The surface that the binder covers is formed by two short helical stretches and a loop near the N-terminus of a Leptospira protein, the ribosomal protein S18 acetylase RimI-like enzyme. Exposed aliphatic side chains lie there among polar and charged ones. The binder is a helical miniprotein of 74 residues.

Target sequence: MKIRQANYKDISKITPVFDEYRQFYGQPTNIIGANRFLQDRMEHAQSIIFLAEDPNSGEIAGFTQLYPVFSSISMQRSYILNDLFVKNKFRKQGIAKQLIAEAKSFTKSNSGKGLELSTSTHNKEARALYAKEGFEQETEFLTYFWKSV

Starting binder: QPVDFAAMTANQVVAYLFKAADAGDADDVREAAEYYLDGDSEDAQTIKEFLRGLIRNMIDDGHPELRDILARLE

Computed backbone of the complex, before any changes:
């Protein structure tokens, strides 16, 4: 797999894969909304996307999307690894690991503090992957959520 | 066989267009552009928005024959 950072011209190729990702998590298909969301995030420098591309066909096998954040105390950029998805037909080929490796390399190259993520307590496969990739479970801070609607 | 755009939702049309553009099927993209050119519904305007973006990318990727239809969509 070729792993590379996406640009604006890739959005139309990523959109169906992002829509598939959303459907995997129980959302209805919404290609138009997915495309607009991805385009807006990239246009406003609010996301970084890495894609896994089949070098023979050009098909997008998977992607990861990072959202930049900041640490005020460190005065440093950091990143949320918010999305990680590999299409079923490309599973079991180490693609998720390759995408994570690229996200780590990008974070280091941009003097980022690190990568943070959340995953379901019930997603044993994701938890095992992230542990193997050197992610440590947060134990010192609580996350609180206020629902606006 | 011509595609029946009238039977498709806006999401279905856009998904079709992404597939056609990825395959480099300039004639299929042109056909859709011609169908929606004079449409003024909310769906037609949304679809034309995506057509303009896809066609610009296809022109950059070696389909200069689409410049005339892009100008008509603008």
């Amino acid at each position: 797999m070729k792993i590379r950072q996406a640009n604006y011209k890739d959005i139309s190729k990523i959109t169906p894969v992002f829509d598939e990702y959303r459907q995997f998590y129980g959302q209805p298909t919404n290609i138009i909304g997915a495309n607009r969301f991805l385009q807006d995030r990239m246009e406003h420098a609010q996301s970084i996307i890495f894609l896994a591309e089949d070098p023979n066909s050009g098909e997008i096998a998977g992607f990861t999307q990072l959202y930049p954040v900041f640490s005020s105390i460190s005065m440093q950029r950091s990143y949320i690894l918010n999305d990680l998805f590999v299409k079923n037909k490309f599973r079991k080929q180490g693609i998720a690991k390759q995408l994570i490796a690229e996200a780590k390399s990008f974070t280091k190259s941009n003097s980022g503090k690190g990568l943070e993520l959340s995953t379901s307590t019930h997603n044993k496969e994701a938890r095992a992957l992230y542990a193997k990739e050197g992610f440590e479970q947060e134990t010192e801070f609580l996350t609180y959520f206020w629902k606006s609607v | 066989q011509p595609v029946d755009f009238a039977a498709m939702t806006a999401n279905q049309v856009v998904a079709y267009l992404f597939k056609a553009a990825d395959a480099g099927d300039a004639d299929d993209v042109r056909e859709a552009a011609e169908y929606y050119l004079d449409g003024d519904s909310e769906d037609a305007q949304t679809i034309k928005e995506f057509l303009r973006g896809l066609i610009r990318n296809m022109i950059d990727d070696g389909h200069p024959e689409l410049r005339d239809i892009l100008a008509r969509l603008e």

All structures here are computed, and every verdict on binding rests on a predicted interface rather than a measurement. Mutations always belong to the binder, and target residues are identified as such. Each candidate is built on the current lead, the best design so far, and compared with it. That role falls first to the starting binder, which the prediction cannot place reliably on the target.

For F50I/D60S, the predicted verdict is a setback. Both mutations lie in helix 3, one replacing an aromatic ring with a branched aliphatic group and the other removing a negative charge. Neither parent nor candidate has a dependable binding mode, so contacts cannot explain the decline.

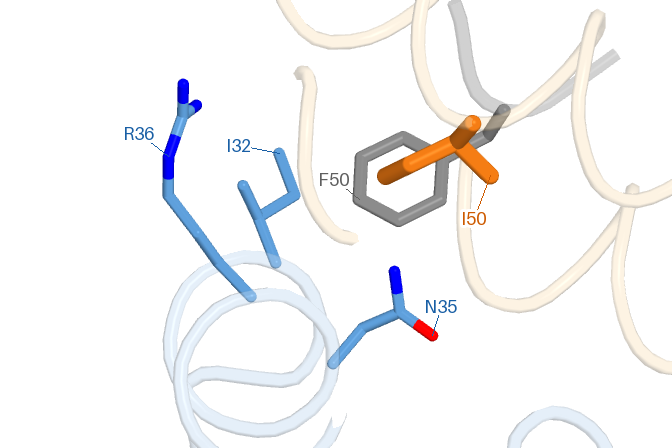
F50I near target I32, N35 and R36, with the old side chain in gray, the new one in orange and target residues in blue. Only one of the repeated predictions is pictured each time, with dashes for its possible hydrogen bonds; the text counts only contacts that most of the models share.

The predicted affinity of N11Q/F18I comes out about even with the current lead. A defined arrangement does appear for helix 1. Q11 hydrogen-bonds to target N30 and to the backbone of target I31 and I32, while I18 rests against target S12, T15 and P16. These plausible contacts bring no clear advantage, and the starting binder stays in place.

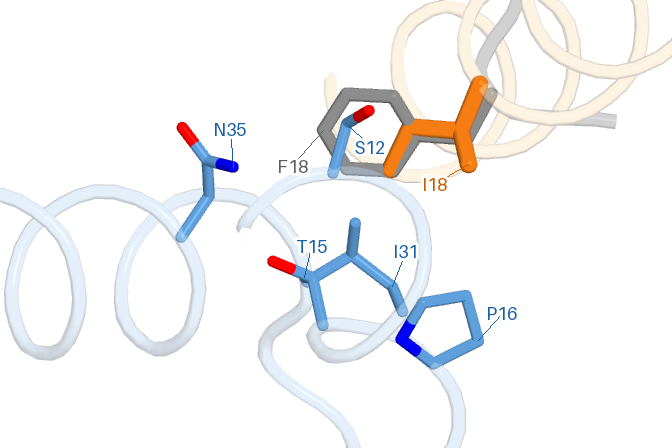
F18I with target S12, T15, P16, I31 and N35.

D22N is predicted to benefit binding. The design now settles on the target, with N22 of helix 1 hydrogen-bonded to the backbone of target S12 and lying against target K13. Unlike aspartate, asparagine can donate a hydrogen bond to a backbone carbonyl, which may explain the gain. This candidate becomes the current lead.

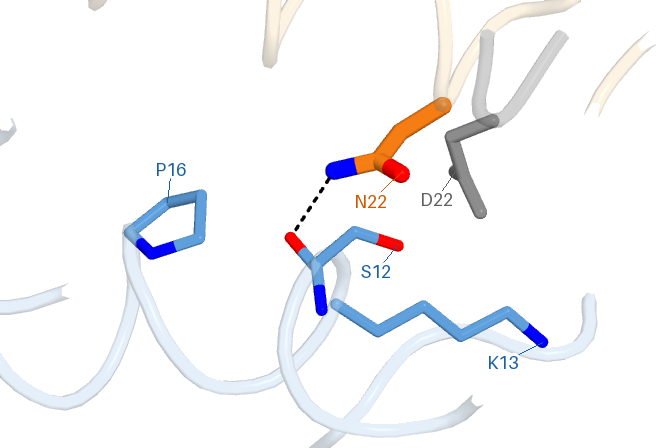
D22N with target S12, K13 and P16.

Following F18L, predicted affinity decreases. In the current lead, the F18 ring lies against target S12, T15, I31 and N35, bridging both helical stretches. With leucine, the placement of the binder becomes uncertain. A smaller side chain probably spans this patch less well, however hydrophobic it is.

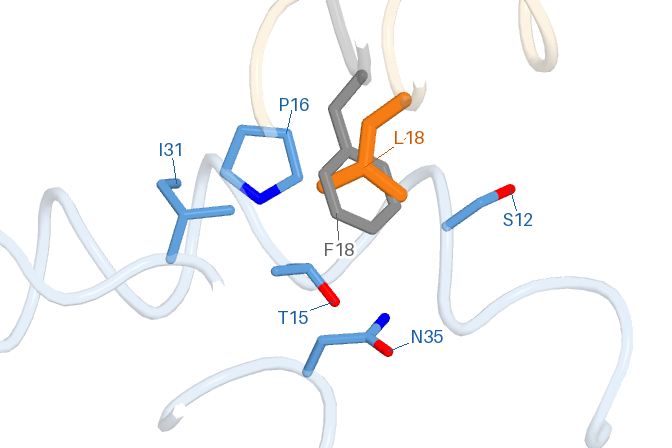
F18L with target S12, T15, P16, I31 and N35.

The N11D candidate gives a large predicted loss. N11, in helix 1, sits against target N30 and I31 and hydrogen-bonds to the backbone of target I31 and I32. Aspartate has nearly the same shape but yields no reliable complex, plausibly because it removes a donor and brings a charge into a closely fitted site.

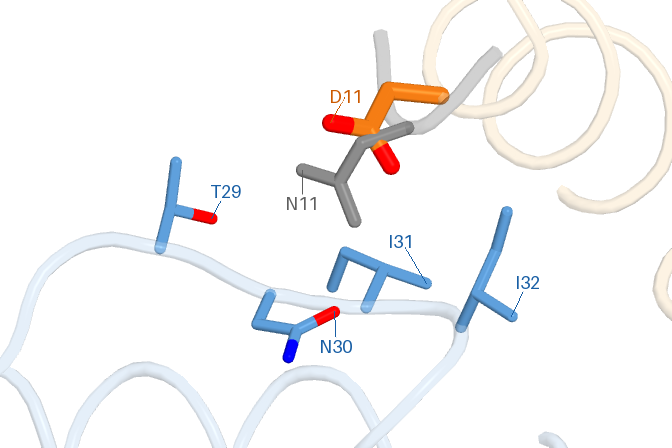
N11D with target T29, N30, I31 and I32.

The prediction for F18Y amounts to a setback. Tyrosine keeps the ring that meets target S12, T15, I31 and N35, yet the binding mode is no longer well defined. The added hydroxyl may lack either room or a partner to compensate for the water it loses.

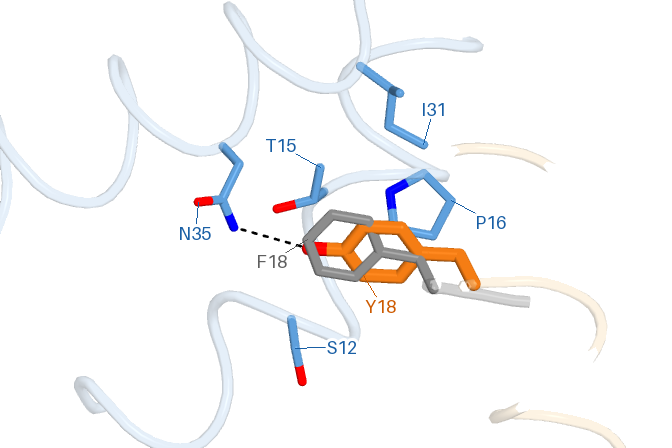
F18Y with target S12, T15, P16, I31 and N35.

In predicted affinity, A10F comes out far behind the current lead. A10, in helix 1, only grazes target I32, which might suggest space for a larger hydrophobic group. With phenylalanine, however, no convincing complex forms. The rigid ring may be too bulky for that space.

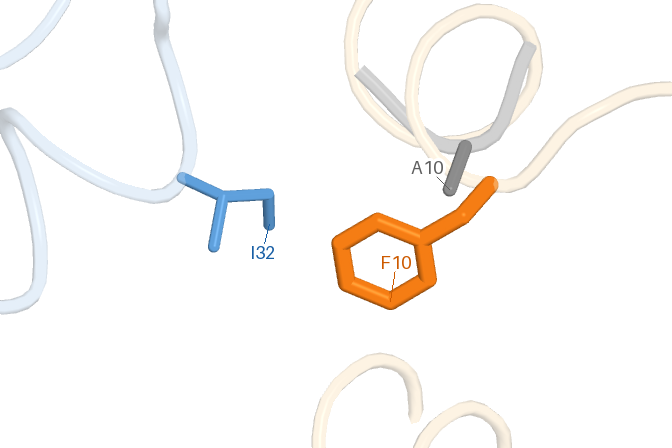
A10F with target I32.

G53M is likely, by prediction, to benefit binding. G53, in helix 3, makes no consistent contact with the target. Methionine brushes target N35 and Q39, and binder T46 now reaches target I32. The direct contact is light, so some of the gain may come from replacing a flexible glycine with a good helix former. G53M joins D22N in the current lead.

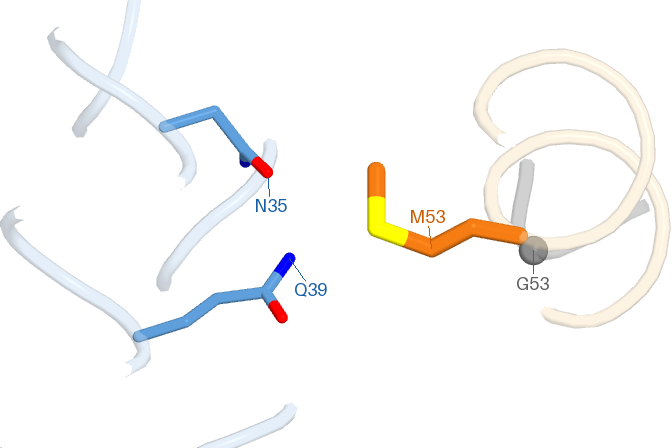
G53M with target N35 and Q39.

After N22S, predicted affinity falls sharply. N22 bonds to the backbone of target S12 and leans on target K13, whereas the serine candidate cannot be placed with confidence. Serine can also donate a hydrogen bond, but is probably too short to make this one. Together with the original aspartate, it suggests that both reach and donor ability matter.

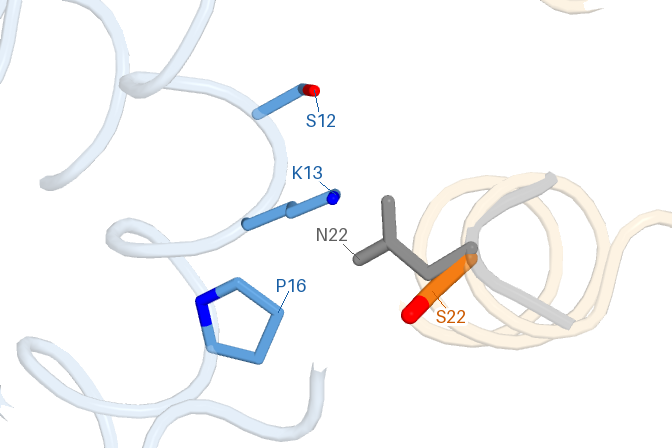
N22S with target S12, K13 and P16, the variant laid onto the earlier design's pose.

The E49K candidate registers a predicted loss. E49, in helix 3, forms a salt bridge with target R36, and lysine finds no lasting partner in its place. Binder N57 gains a hydrogen bond to target S12, but the salt bridge from binder D60 to target K9 disappears. Reversing the charge opposite an arginine is the likely cause.

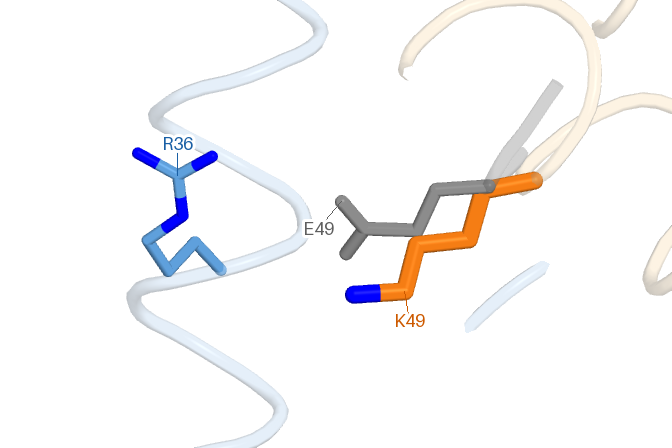
E49K with target R36.

For D60N, the predicted result is a setback. D60, in helix 3, pairs with target K9, while the neutral asparagine has no persistent contact with the target. The exchange is chemically the same as D22N, but the partner here is a lysine side chain, which should prefer a carboxylate.

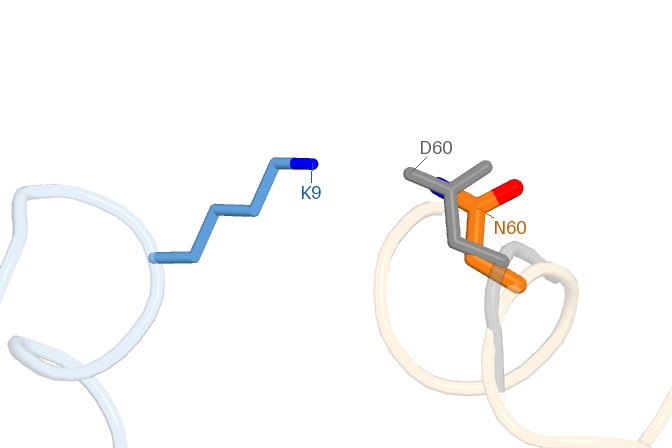
D60N with target K9.

Set against the current lead, F50Q comes out far behind in predicted affinity. F50 presents its ring from helix 3 to target I32 and N35, and with glutamine there is no trustworthy placement. A polar amide is presumably a poor cover for the exposed isoleucine, and it may also weaken the binder's own packing.

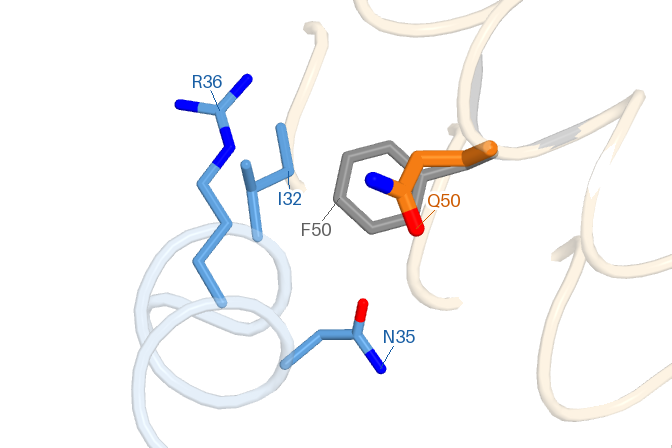
F50Q with target I32, N35 and R36.

A10L/N57E is predicted to be strongly beneficial for binding. L10 fits against target I32, which alanine only skimmed, and E57 in helix 3 turns a faint contact with target S12 into a hydrogen bond. Meanwhile binder N11 loses touch with target N30, binder F18 with target P16, and binder T46 with target I32. Both the added nonpolar contact and the longer hydrogen-bond acceptor could help, and their shares cannot be separated. Both enter the current lead, alongside D22N and G53M.

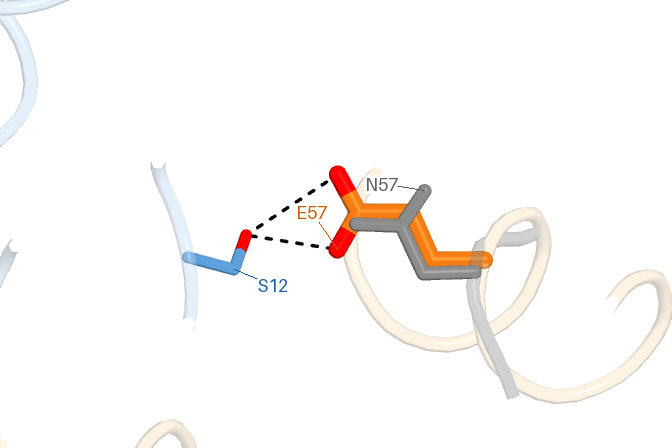
N57E with target S12.

With F18L/M53L, predicted affinity decreases steeply. The parent has F18 against target S12, T15, I31 and N35, and M53 in light contact with target S12, N35 and Q39. The candidate has no reliable binding mode. F18L alone was unfavorable in an earlier lead and probably contributes again, leaving the effect of M53L unresolved.

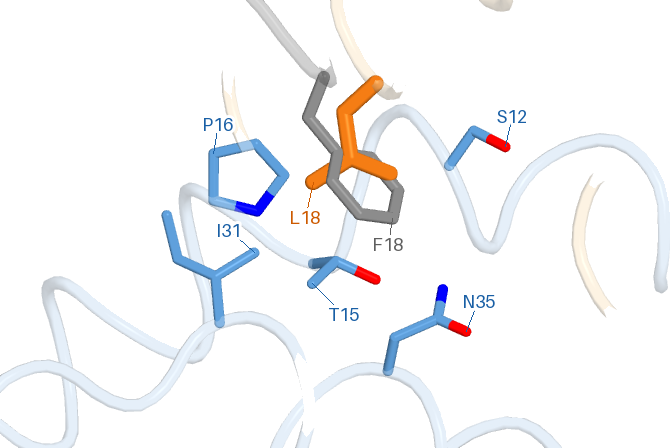
F18L with target S12, T15, P16, I31 and N35.

The A15D candidate shows a large predicted loss. A15, in helix 1, nestles against target I31. Aspartate keeps that contact but brings its negative charge close to target D19. Repulsion between the carboxylates, along with the cost of holding a charge against an isoleucine, is a reasonable explanation.

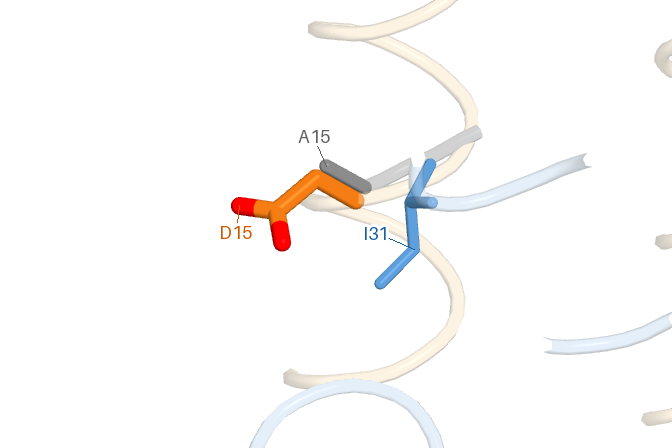
A15D with target I31.

The predicted outcome of N11M/F18S is a setback, and the binder shifts on the target. N11 had hydrogen-bonded to target T29 and the backbone of target I31, while M11 simply lies against target D19, T29 and I31. S18 leaves the patch that the ring covered, bonding to the backbone of target K13 and touching target K13 and P16.

In the new position, binder V14 meets target P16, and binder K19 meets target S57 and E59. Binder L10 and V14 lose target I32, however, and binder A15 loses target I31. The new contacts apparently fail to replace the old ones, though neither mutation can be blamed alone.

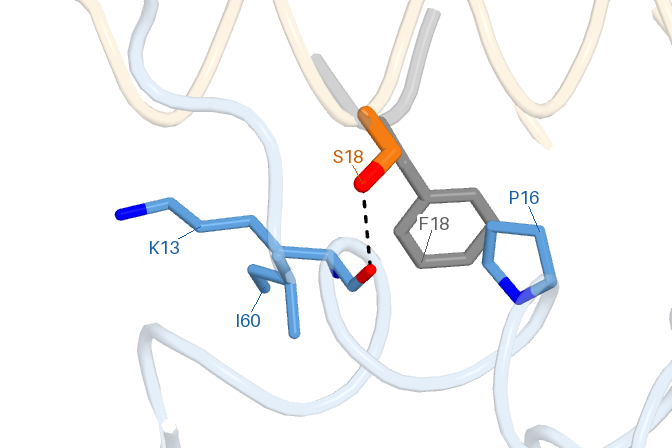
F18S with target K13, P16 and I60, the old binder laid onto the new pose.

The predicted affinity of A15V comes out far behind the current lead. Valine adds no charge where alanine meets target I31, yet the complex becomes ill-defined. Its branched side chain may crowd a close approach, and it is less suited to a helix. Since aspartate also fares badly, small size seems important here.

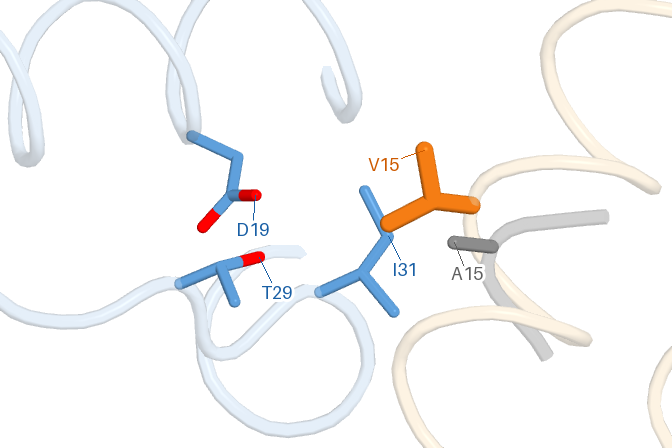
A15V with target D19, T29 and I31.

N11F/V14A is expected to be strongly detrimental to binding. It removes the amide that bonds to target T29 and the backbone of target I31, and trims V14, the helix 1 residue lying across target I31 and I32. No dependable arrangement remains. Lost hydrogen bonds, crowding by the ring or reduced nonpolar contact could each be responsible.

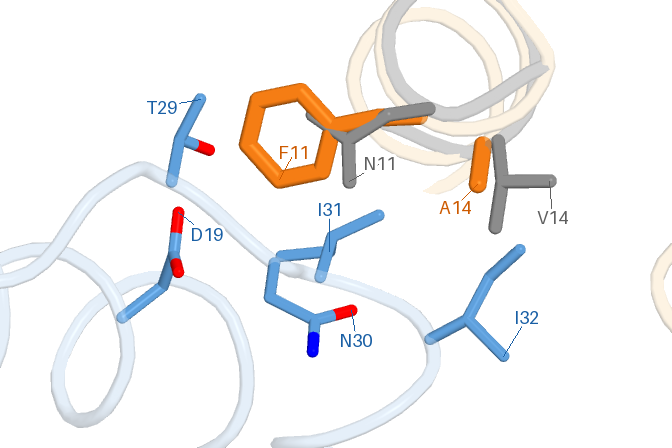
N11F/V14A with target D19, T29, N30, I31 and I32, the variant laid onto the earlier design's pose.

Following L10Q, predicted affinity declines. Glutamine still lies against target I32, and binder N11 even gains contact with target N30 and I31. The contacts alone therefore do not explain the loss, but a hydrocarbon side chain is probably a better neighbor for isoleucine than an amide. This supports leucine over glutamine without settling its share of the A10L/N57E gain.

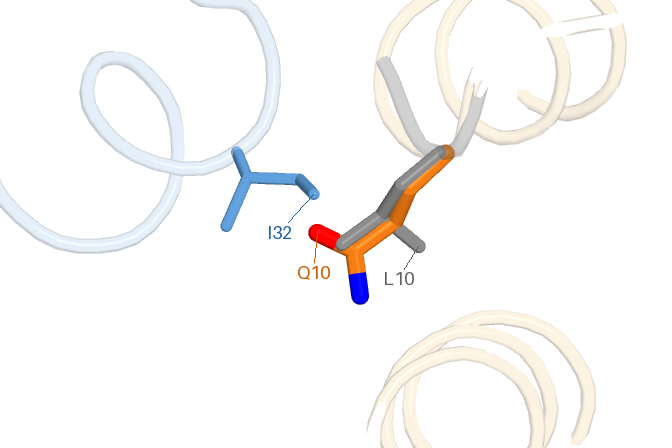
L10Q with target I32.

The best design overall is the A10L/N57E candidate, which carries A10L/D22N/G53M/N57E relative to the start. Its predicted binding is far better than that of the starting binder, and its interface is modelled with confidence.

Final binder: QPVDFAAMTLNQVVAYLFKAANAGDADDVREAAEYYLDGDSEDAQTIKEFLRMLIREMIDDGHPELRDILARLE

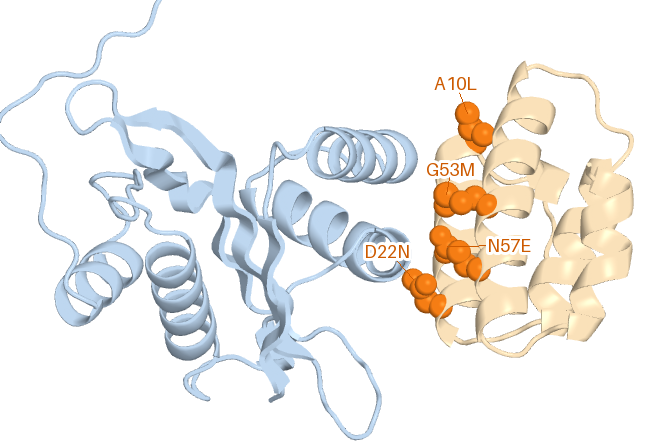
The whole final complex, with the target in pale blue, the binder in pale orange and the side chains that differ from the start as orange spheres.

The predictions favor a binder that covers target I31 and I32 with nonpolar side chains of well-matched size. Helix 1 supplies most of them: leucine at 10, valine at 14, a small alanine at 15, and phenylalanine at 18, which also spans target S12, T15 and N35. Helix 3 adds phenylalanine at 50 against target I32 and N35. Valine 14 is changed only in combination, so its importance is less certain.

Around this center, the favored polar groups make specific hydrogen bonds: binder N11 to target T29 and the backbone of target I31, binder N22 to the backbone of target S12, and binder E57 to target S12. Methionine is preferred to glycine at binder position 53, and acidic residues are worth keeping at 49 and 60. None of these three is a firm contact in the final model, although the acids pair with target R36 and K9 in an earlier lead.

On the binder, the predictions argue against an aromatic ring at 10, glutamine at 10 or 50, aspartate at 11, 15 or 22, serine at 22, and extra bulk at 15. They also disfavor lysine at 49, asparagine at 60, and even the seemingly conservative leucine or tyrosine at 18.